User: What surface does this 63-residue minibinder cover on its target, a bacterial YdhG-like domain-containing protein?

Target: MTQPRLLAGGNPQIPKGEGNEPVQAYLDAMPGWKQQIGLLIDRLVLETVPGVAKAVKWNTPLYGLPGQGWFLAFHCFEKYVKVTFFQGMSLAPIPPGKSKQPHVRYLDIRETDEVDEPQLVHWIAQASALPGERQ

Starting binder: MELTPAQREKRRVIYLMRKYQRIVNRLGLSPESEEPRRILRSLVIQYIVTFDGAEEDPDLSLN

The predicted pose of the binder on its target:
Amino acid sequence: MTQPRLLAGGNPQIPKGEGNEPVQAYLDAMPGWKQQIGLLIDRLVLETVPGVAKAVKWNTPLYGLPGQGWFLAFHCFEKYVKVTFFQGMSLAPIPPGKSKQPHVRYLDIRETDEVDEPQLVHWIAQASALPGERQ
Amino acid sequence: MELTPAQREKRRVIYLMRKYQRIVNRLGLSPESEEPRRILRSLVIQYIVTFDGAEEDPDLSLN
């Protein structure tokens, strides 16, 4: 199997699928510094949320609890990794990235940012306790 | 050539509208059934994770 193609922003093209395998394929294909961010997010979610389910859809890793919908996703852009909190307006503190959807907030992580891991864990714990975004 | 923010948003909306119509037509769905609403919800999620709030466009040729 050849390595995944990188789309605009270095976002890996991964066929949609559920479980660890497609998400691991996405993480393995992430370019440069973005891979370290993706690995960090995956680790913190798994450590914080027992029983979390993962998927890749729309070339995007998604995390949720079975029966509750998605609470977090992330996607690679040229200069940043965009983290989606589907119920971000319900988090304390509210993540800084604004959305056209009334409840959604983003965290854009750039190469030069130092990730605040305790803050990210706190957001993940809060988000996983809320109703997620259902399909 | 770079598109303006308004032009980018218009292209994104048109892309999603066309995707919705193609899926509904391909599957022969009744507009009164629940499945078109589920497809719309899925397209909204795609917009949220790929287009919304982005400083750049995702690659539309692969969507």

Model: It covers a stretch of strands and neighboring loops, rich in aromatic and charged side chains. From the binder's second helix, Ile45, Ile48 and Val49 rest on a patch that includes target Trp58, Phe86 and Tyr106. In the following loop, binder Asp52 hydrogen-bonds to target Lys82, Ser99 and Tyr106, and binder Glu55 pairs with target Arg110.

All structures and binding effects here are computed from a model's assessment of the interface, not measured. Each design is compared with the parent, the best design so far.

User: What does changing binder Ser42 to Gln do?

Model: Predicted binding is essentially unchanged. Serine only grazes target Trp58 and Gln135, whereas the longer glutamine lies against both and hydrogen-bonds to target Lys57. Binder Ile45 loses touch with target Gln135, which may offset the gain.

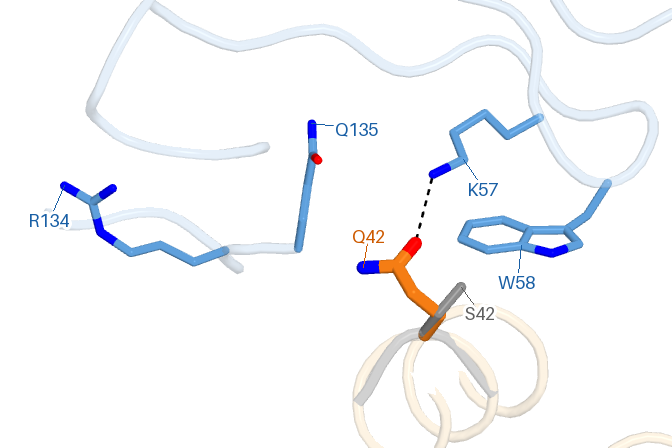
Binder Ser42 to Gln, with the old side chain gray, the new one orange, and target residues including Lys57, Trp58 and Gln135 blue. Throughout, dashed lines are the polar contacts of just the one model drawn; a bond that most other predictions lack is treated as absent in the text.

User: And Glu9 to Tyr, Ser42 to Tyr and Gln46 to Val together?

Model: They are predicted to impair binding. In the parent, Glu9 forms a salt bridge with target Lys100, and Gln46 leans on target Trp58. Losing either could matter, as could added bulk at position 42, but the design cannot be placed reliably.

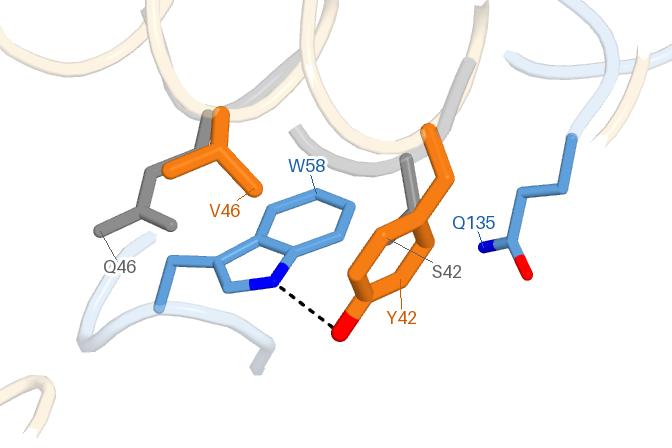
Binder Ser42 to Tyr and Gln46 to Val, near target Trp58 and Gln135.

User: What about Lys19 to Ala, Ile45 to Asn and Glu56 to Thr?

Model: This design is predicted to destabilize the complex greatly, leaving no trustworthy pose. Polar asparagine may be a poor replacement for Ile45 against target Trp58 and Phe86. However, the parent's Glu56 also contacts target Phe77 and Glu78, and its Lys19 skims Trp58, so the cause remains open.

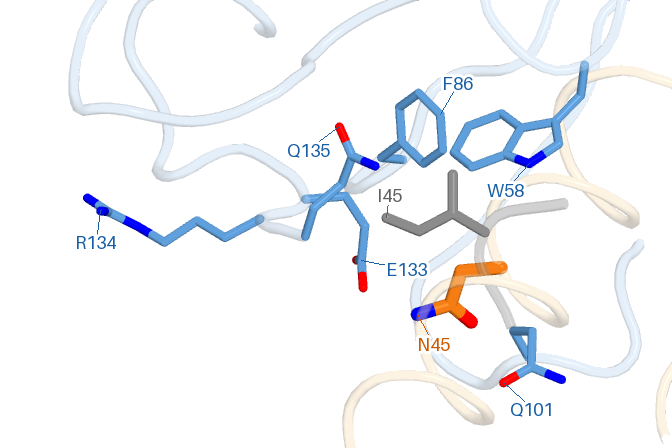
Binder Ile45 to Asn, overlaid on the parent's pose beside target Trp58, Phe86 and Glu133.

User: How does Ile45 to Thr fare alone?

Model: It is predicted to leave binding much as it is. Threonine keeps the contacts with target Trp58, Phe86 and Glu133, loses Gln135, and adds a hydrogen bond to Glu133. It branches near the backbone like isoleucine, which may preserve the fit. The parent keeps Ile45.

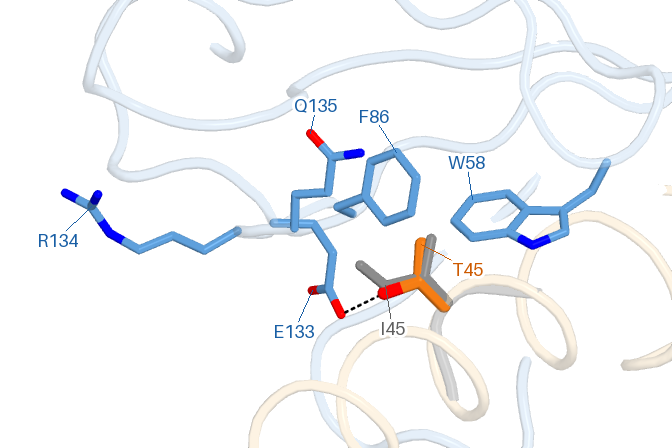
Binder Ile45 to Thr, among target Trp58, Phe86, Glu133 and Gln135.

User: What happens with Arg12 to Leu, Val44 to Arg and Thr50 to Asn?

Model: The combination is predicted to improve binding and becomes the parent. Binder Val44 hardly reaches target Gln101, while Arg44 forms a salt bridge with target Glu133. Binder Thr50 makes only glancing contacts, while Asn50 hydrogen-bonds to target Thr60, His75 and the Trp58 backbone. An amide can both donate and accept hydrogen bonds, which plausibly suits this polar spot. Binder position 12 has no lasting contact either way, and this design cannot apportion the credit.

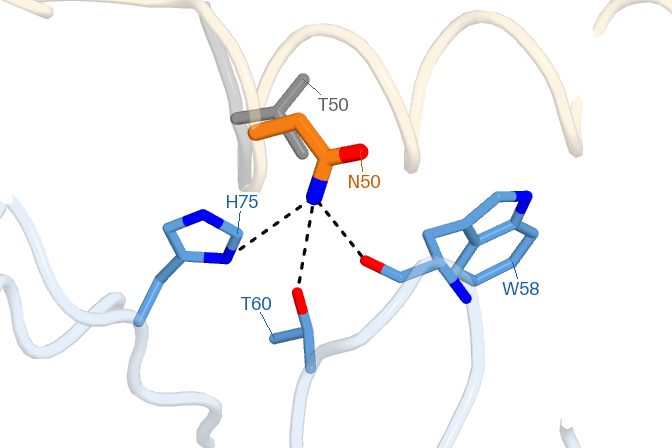
Binder Thr50 to Asn, beside target Trp58, Thr60 and His75.

User: What about Asn50 to Ala, Asp52 to Phe and Glu55 to Thr?

Model: They are predicted to impair binding severely, and no dependable pose emerges. They remove the side chains through which Asn50 bonds to target Thr60 and His75, Asp52 to target Ser99 and Tyr106, and Glu55 to target Arg110. Stripping these polar links together probably explains the loss.

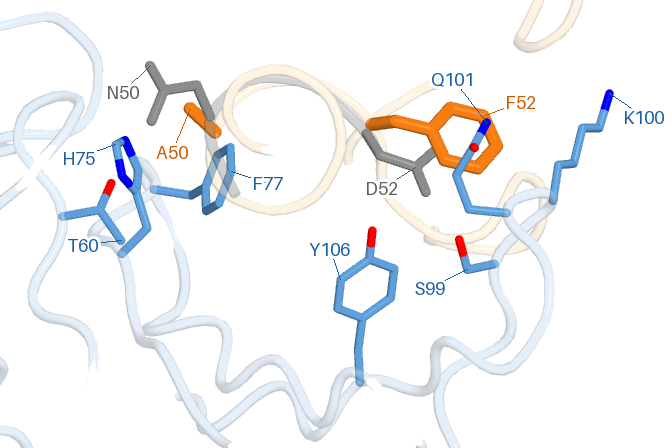
Binder Asp52 to Phe and Asn50 to Ala, with target Thr60, His75, Ser99 and Tyr106.

User: And Tyr47 to Thr with Asp52 to Thr?

Model: The pair is predicted to destabilize the complex. Thr47 retains little of tyrosine's contact with target Gln101. Thr52 lies against target Phe77, without aspartate's hydrogen bonds to target Lys82, Ser99 and Tyr106. The binder shifts, and its Ile48 and Val49 lose contacts too. Asp52 may hold the loop in position, though it is not changed alone.

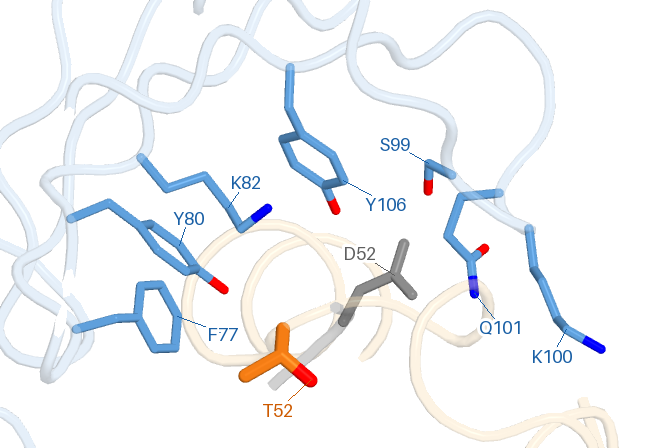
Binder Asp52 to Thr, near target Phe77, Lys82, Ser99 and Tyr106.

User: What does Glu55 to Met do?

Model: The complex is predicted to be about equally stable, so Glu55 stays. Methionine gives up the salt bridge to target Arg110 and most of the contact with target Tyr80. Either these contribute little, or changes elsewhere compensate, such as a new hydrogen bond from binder Ser61 to target Asn59.

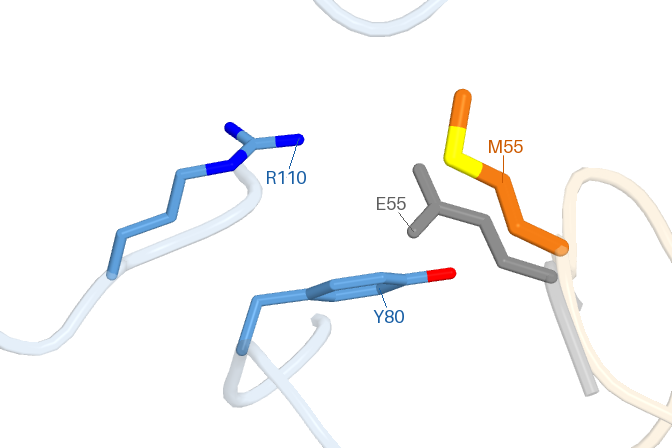
Binder Glu55 to Met, beside target Tyr80 and Arg110.

User: And Lys10 to Met?

Model: No real change in binding is predicted. Neither side chain at this first-helix position engages the target consistently, and a new contact between binder Leu62 and target Arg5 brings no evident benefit.

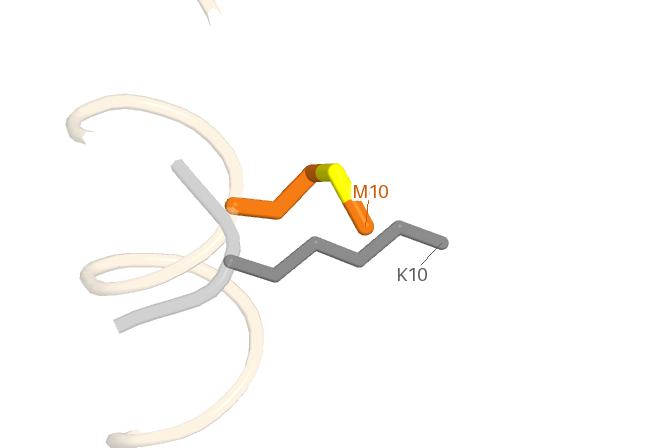
Binder Lys10 to Met, with no target residue near enough to show.

User: How about Val49 to Leu?

Model: Its predicted effect on binding is neutral. Leucine keeps valine's contacts with target Trp58, Thr60 and Phe86 and also reaches Thr84. Meanwhile, binder Ile48 loses its contact with Phe86 and its backbone hydrogen bond to target Tyr106, so the extra bulk seems to gain at a neighbor's expense. Val49 stays.

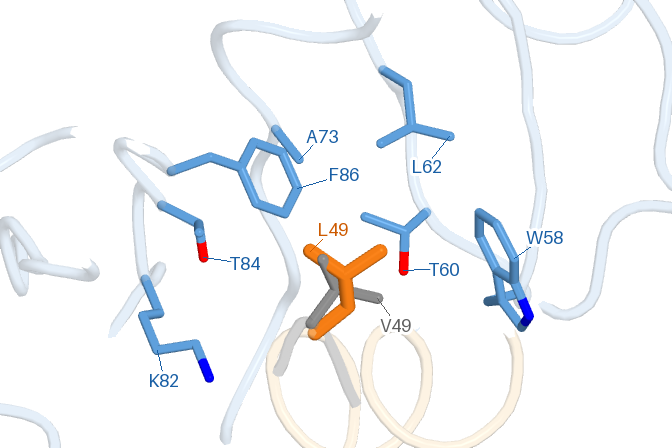
Binder Val49 to Leu, among target Trp58, Thr60, Thr84 and Phe86.

User: What about Glu2 to Val?

Model: Predicted binding holds level. The position lies in a loop at the binder's N-terminus, where neither residue makes a persistent target contact.

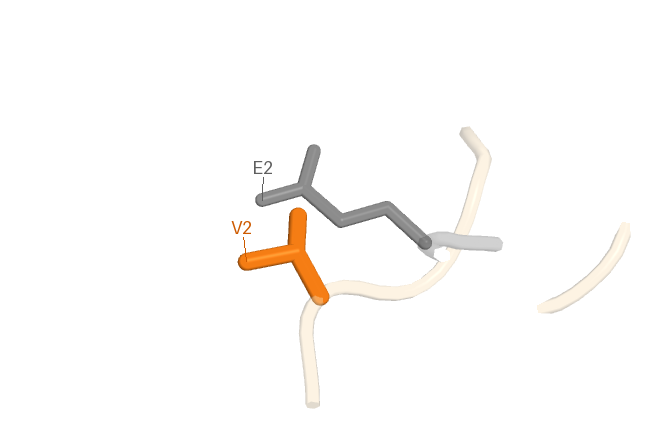
Binder Glu2 to Val, with the parent overlaid on the new pose and no target residue nearby.

User: What comes of Ile45 to Arg, Glu55 to Trp and Asp59 to Glu?

Model: They are predicted to destabilize the complex sharply, and the binder's placement becomes uncertain. A long, charged arginine may fit badly where Ile45 meets target Trp58 and Phe86. The other substitutions could contribute, since the parent's Glu55 pairs with target Arg110 and its Asp59 hydrogen-bonds to the backbone of target Ala8.

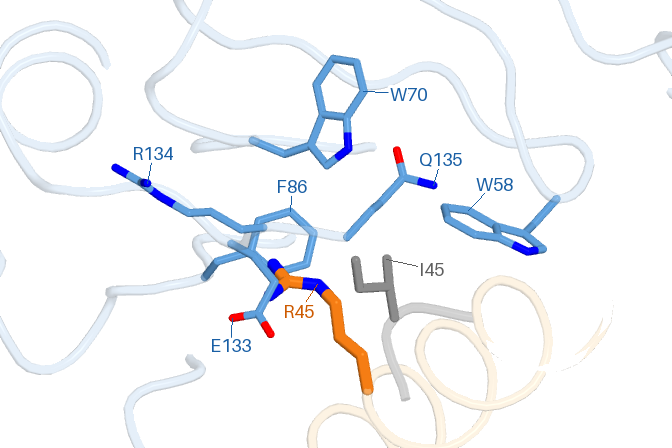
Binder Ile45 to Arg, overlaid on the parent's pose near target Trp58, Trp70, Phe86 and Glu133.

User: And Ile14 to Thr?

Model: It is predicted neither to improve nor to impair binding. Neither residue at this first-helix position stays in contact with the target. The backbone of binder Val49 gains a hydrogen bond to target His75, without apparent effect.

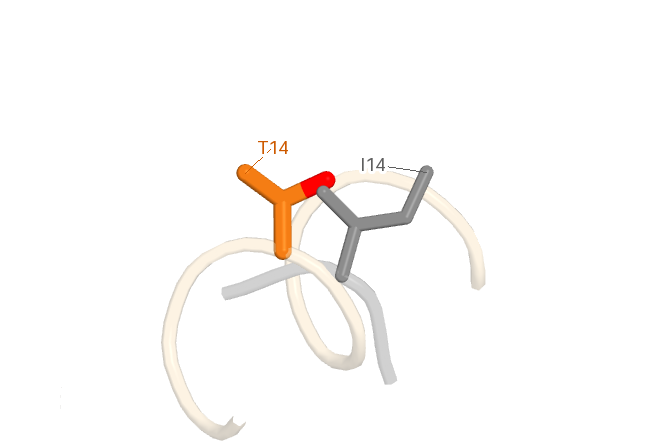
Binder Ile14 to Thr, with no target residue within drawing range.

User: What happens with Asn50 to Val and Pro58 to Val?

Model: This design is predicted to stabilize the complex and becomes the parent. Val50 rests against target His75 but lacks asparagine's hydrogen bonds. In the binder's loop, Pro58 just brushes target Ala8, and Val58 has no regular partner. New hydrogen bonds join the backbone of binder Val49 to target Lys82, and binder Asp52 to the backbone of target Lys100. These may help, but contacts at the substituted positions do not explain the gain.

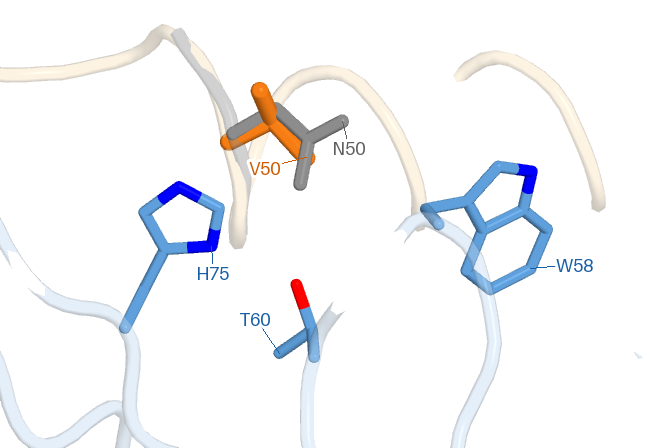
Binder Asn50 to Val, beside target Trp58, Thr60 and His75.

User: What if Val50 goes back to Asn?

Model: That is predicted to improve binding, giving a new parent. Asparagine trades valine's nonpolar contact for hydrogen bonds to target Thr60, His75 and the Trp58 backbone, suggesting that this spot prefers the amide. The design also differs from the earlier Asn50 parent only by binder Pro58 to Val, which points to that substitution as the source of the previous gain. Removing proline might free the loop's backbone, but that is conjecture.

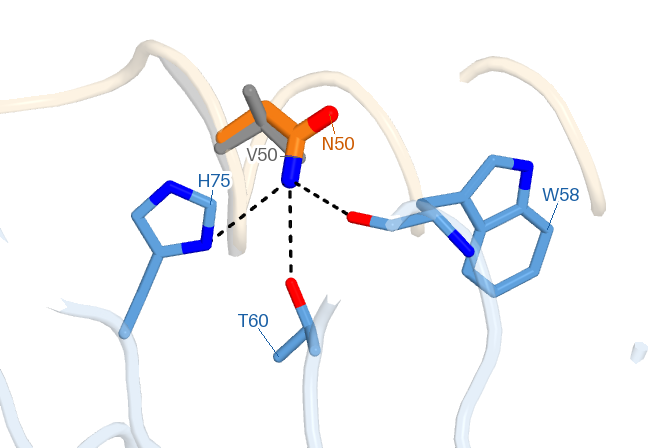
Binder Val50 to Asn, with target Trp58, Thr60 and His75.

User: How about Ile48 to Lys, Asn50 to Lys and Glu55 to Gln?

Model: They are predicted to impair binding greatly. The binder takes a different pose, in which none of the new residues keeps hold of the target. Ile48's fit against target Phe86, Val104 and Tyr106 is gone, along with Asn50's hydrogen bonds and Glu55's salt bridge. Burying lysines here is probably costly, particularly near the target's own Lys82.

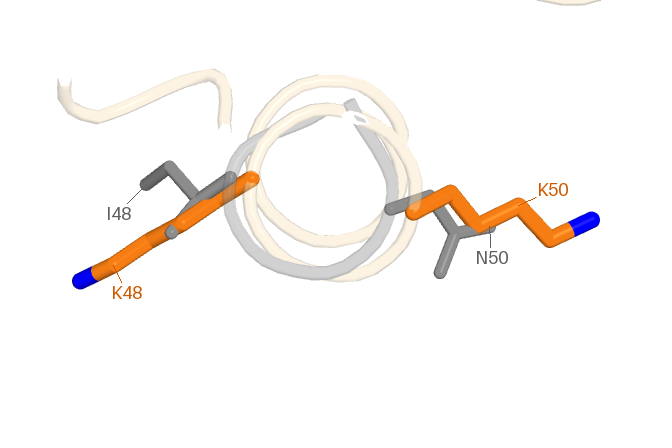
Binder Ile48 to Lys and Asn50 to Lys, with the parent overlaid on the new pose and no target residue close by.

User: And Ile45 to Leu, Tyr47 to Asp and Glu55 to Ile?

Model: The set is predicted to destabilize the complex strongly, with no reliable pose to interpret. Leucine may fit target Trp58 and Phe86 less well than isoleucine does. The parent's Tyr47 only grazes target Gln101, but aspartate could weaken the binder's helix. Losing the salt bridge to target Arg110 seems insufficient alone, since methionine is tolerated at binder position 55.

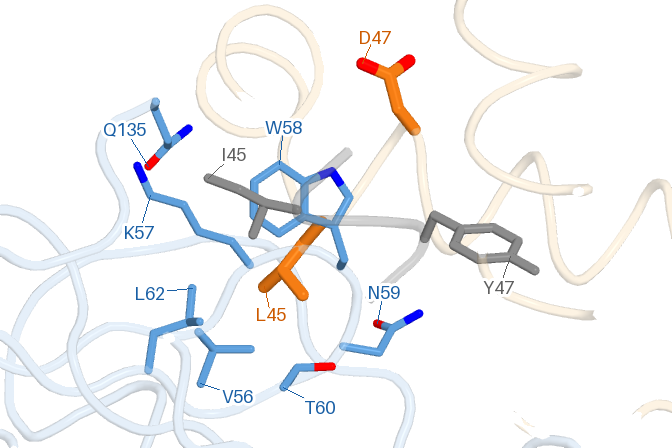
Binder Ile45 to Leu and Tyr47 to Asp, overlaid on the parent's pose near target Lys57, Trp58, Asn59 and Thr60.

User: What about Tyr15 to Phe, Ile45 to Met and Asn50 to Thr?

Model: These are predicted to impair binding. Thr50 touches target His75 but loses asparagine's hydrogen bonds. Met45 keeps most of isoleucine's partners, exchanging target Gln135 for Trp70, while binder position 15 has no lasting contact either way. Binder Arg41 also lets go of target Gln135, and binder Asp52 loses its backbone bond to target Lys82. The missing hydrogen bonds are a plausible cause, though no substitution is isolated.

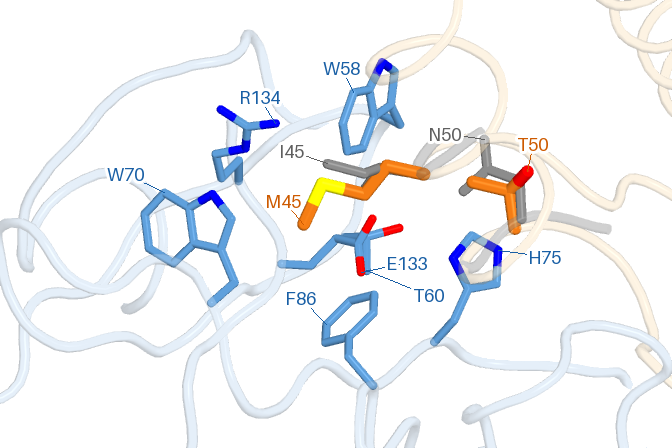
Binder Ile45 to Met and Asn50 to Thr, among target Trp58, Thr60, Trp70, His75 and Phe86.

User: Which design is best overall?

Model: It carries Arg12 to Leu, Val44 to Arg, Thr50 to Asn and Pro58 to Val. Together they are predicted to improve binding greatly over the start, and the interface is modelled with confidence.

Final binder: MELTPAQREKRLVIYLMRKYQRIVNRLGLSPESEEPRRILRSLRIQYIVNFDGAEEDVDLSLN

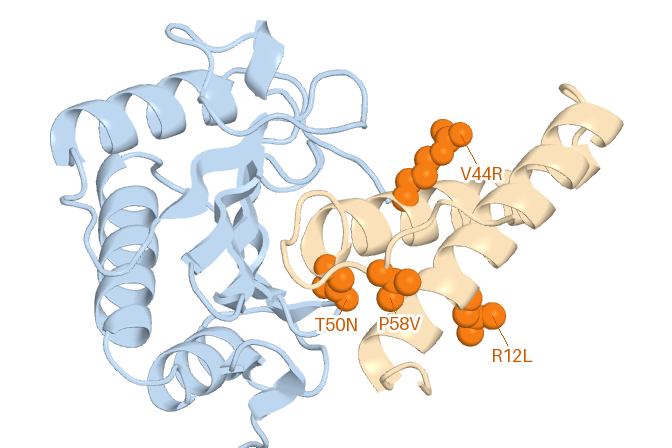
The whole final complex, with the target pale blue, the binder pale orange and side chains that differ from the start as orange spheres.

User: So what does this target want from a binder?

Model: The predictions favor a helix with branched nonpolar side chains, Ile45, Ile48 and Val49, against the patch around target Trp58, Phe86 and Tyr106. Threonine at binder position 45 and leucine at 49 are each tolerated without gain.

Beside that patch, they favor short polar side chains: binder Asn50 for target Thr60, His75 and the Trp58 backbone, and binder Asp52 for target Ser99 and Tyr106. Valine is preferred to proline at binder position 58, for reasons the contacts leave unclear. Binder Arg44 and Leu12 belong to a favorable set but are never assessed separately, and Glu55's salt bridge appears dispensable.

The predictions argue against positive charge at binder positions 45, 48 and 50, and against removing Asp52's hydrogen bonds, although both warnings rest on combined substitutions. The single substitutions away from the interface bring no predicted benefit.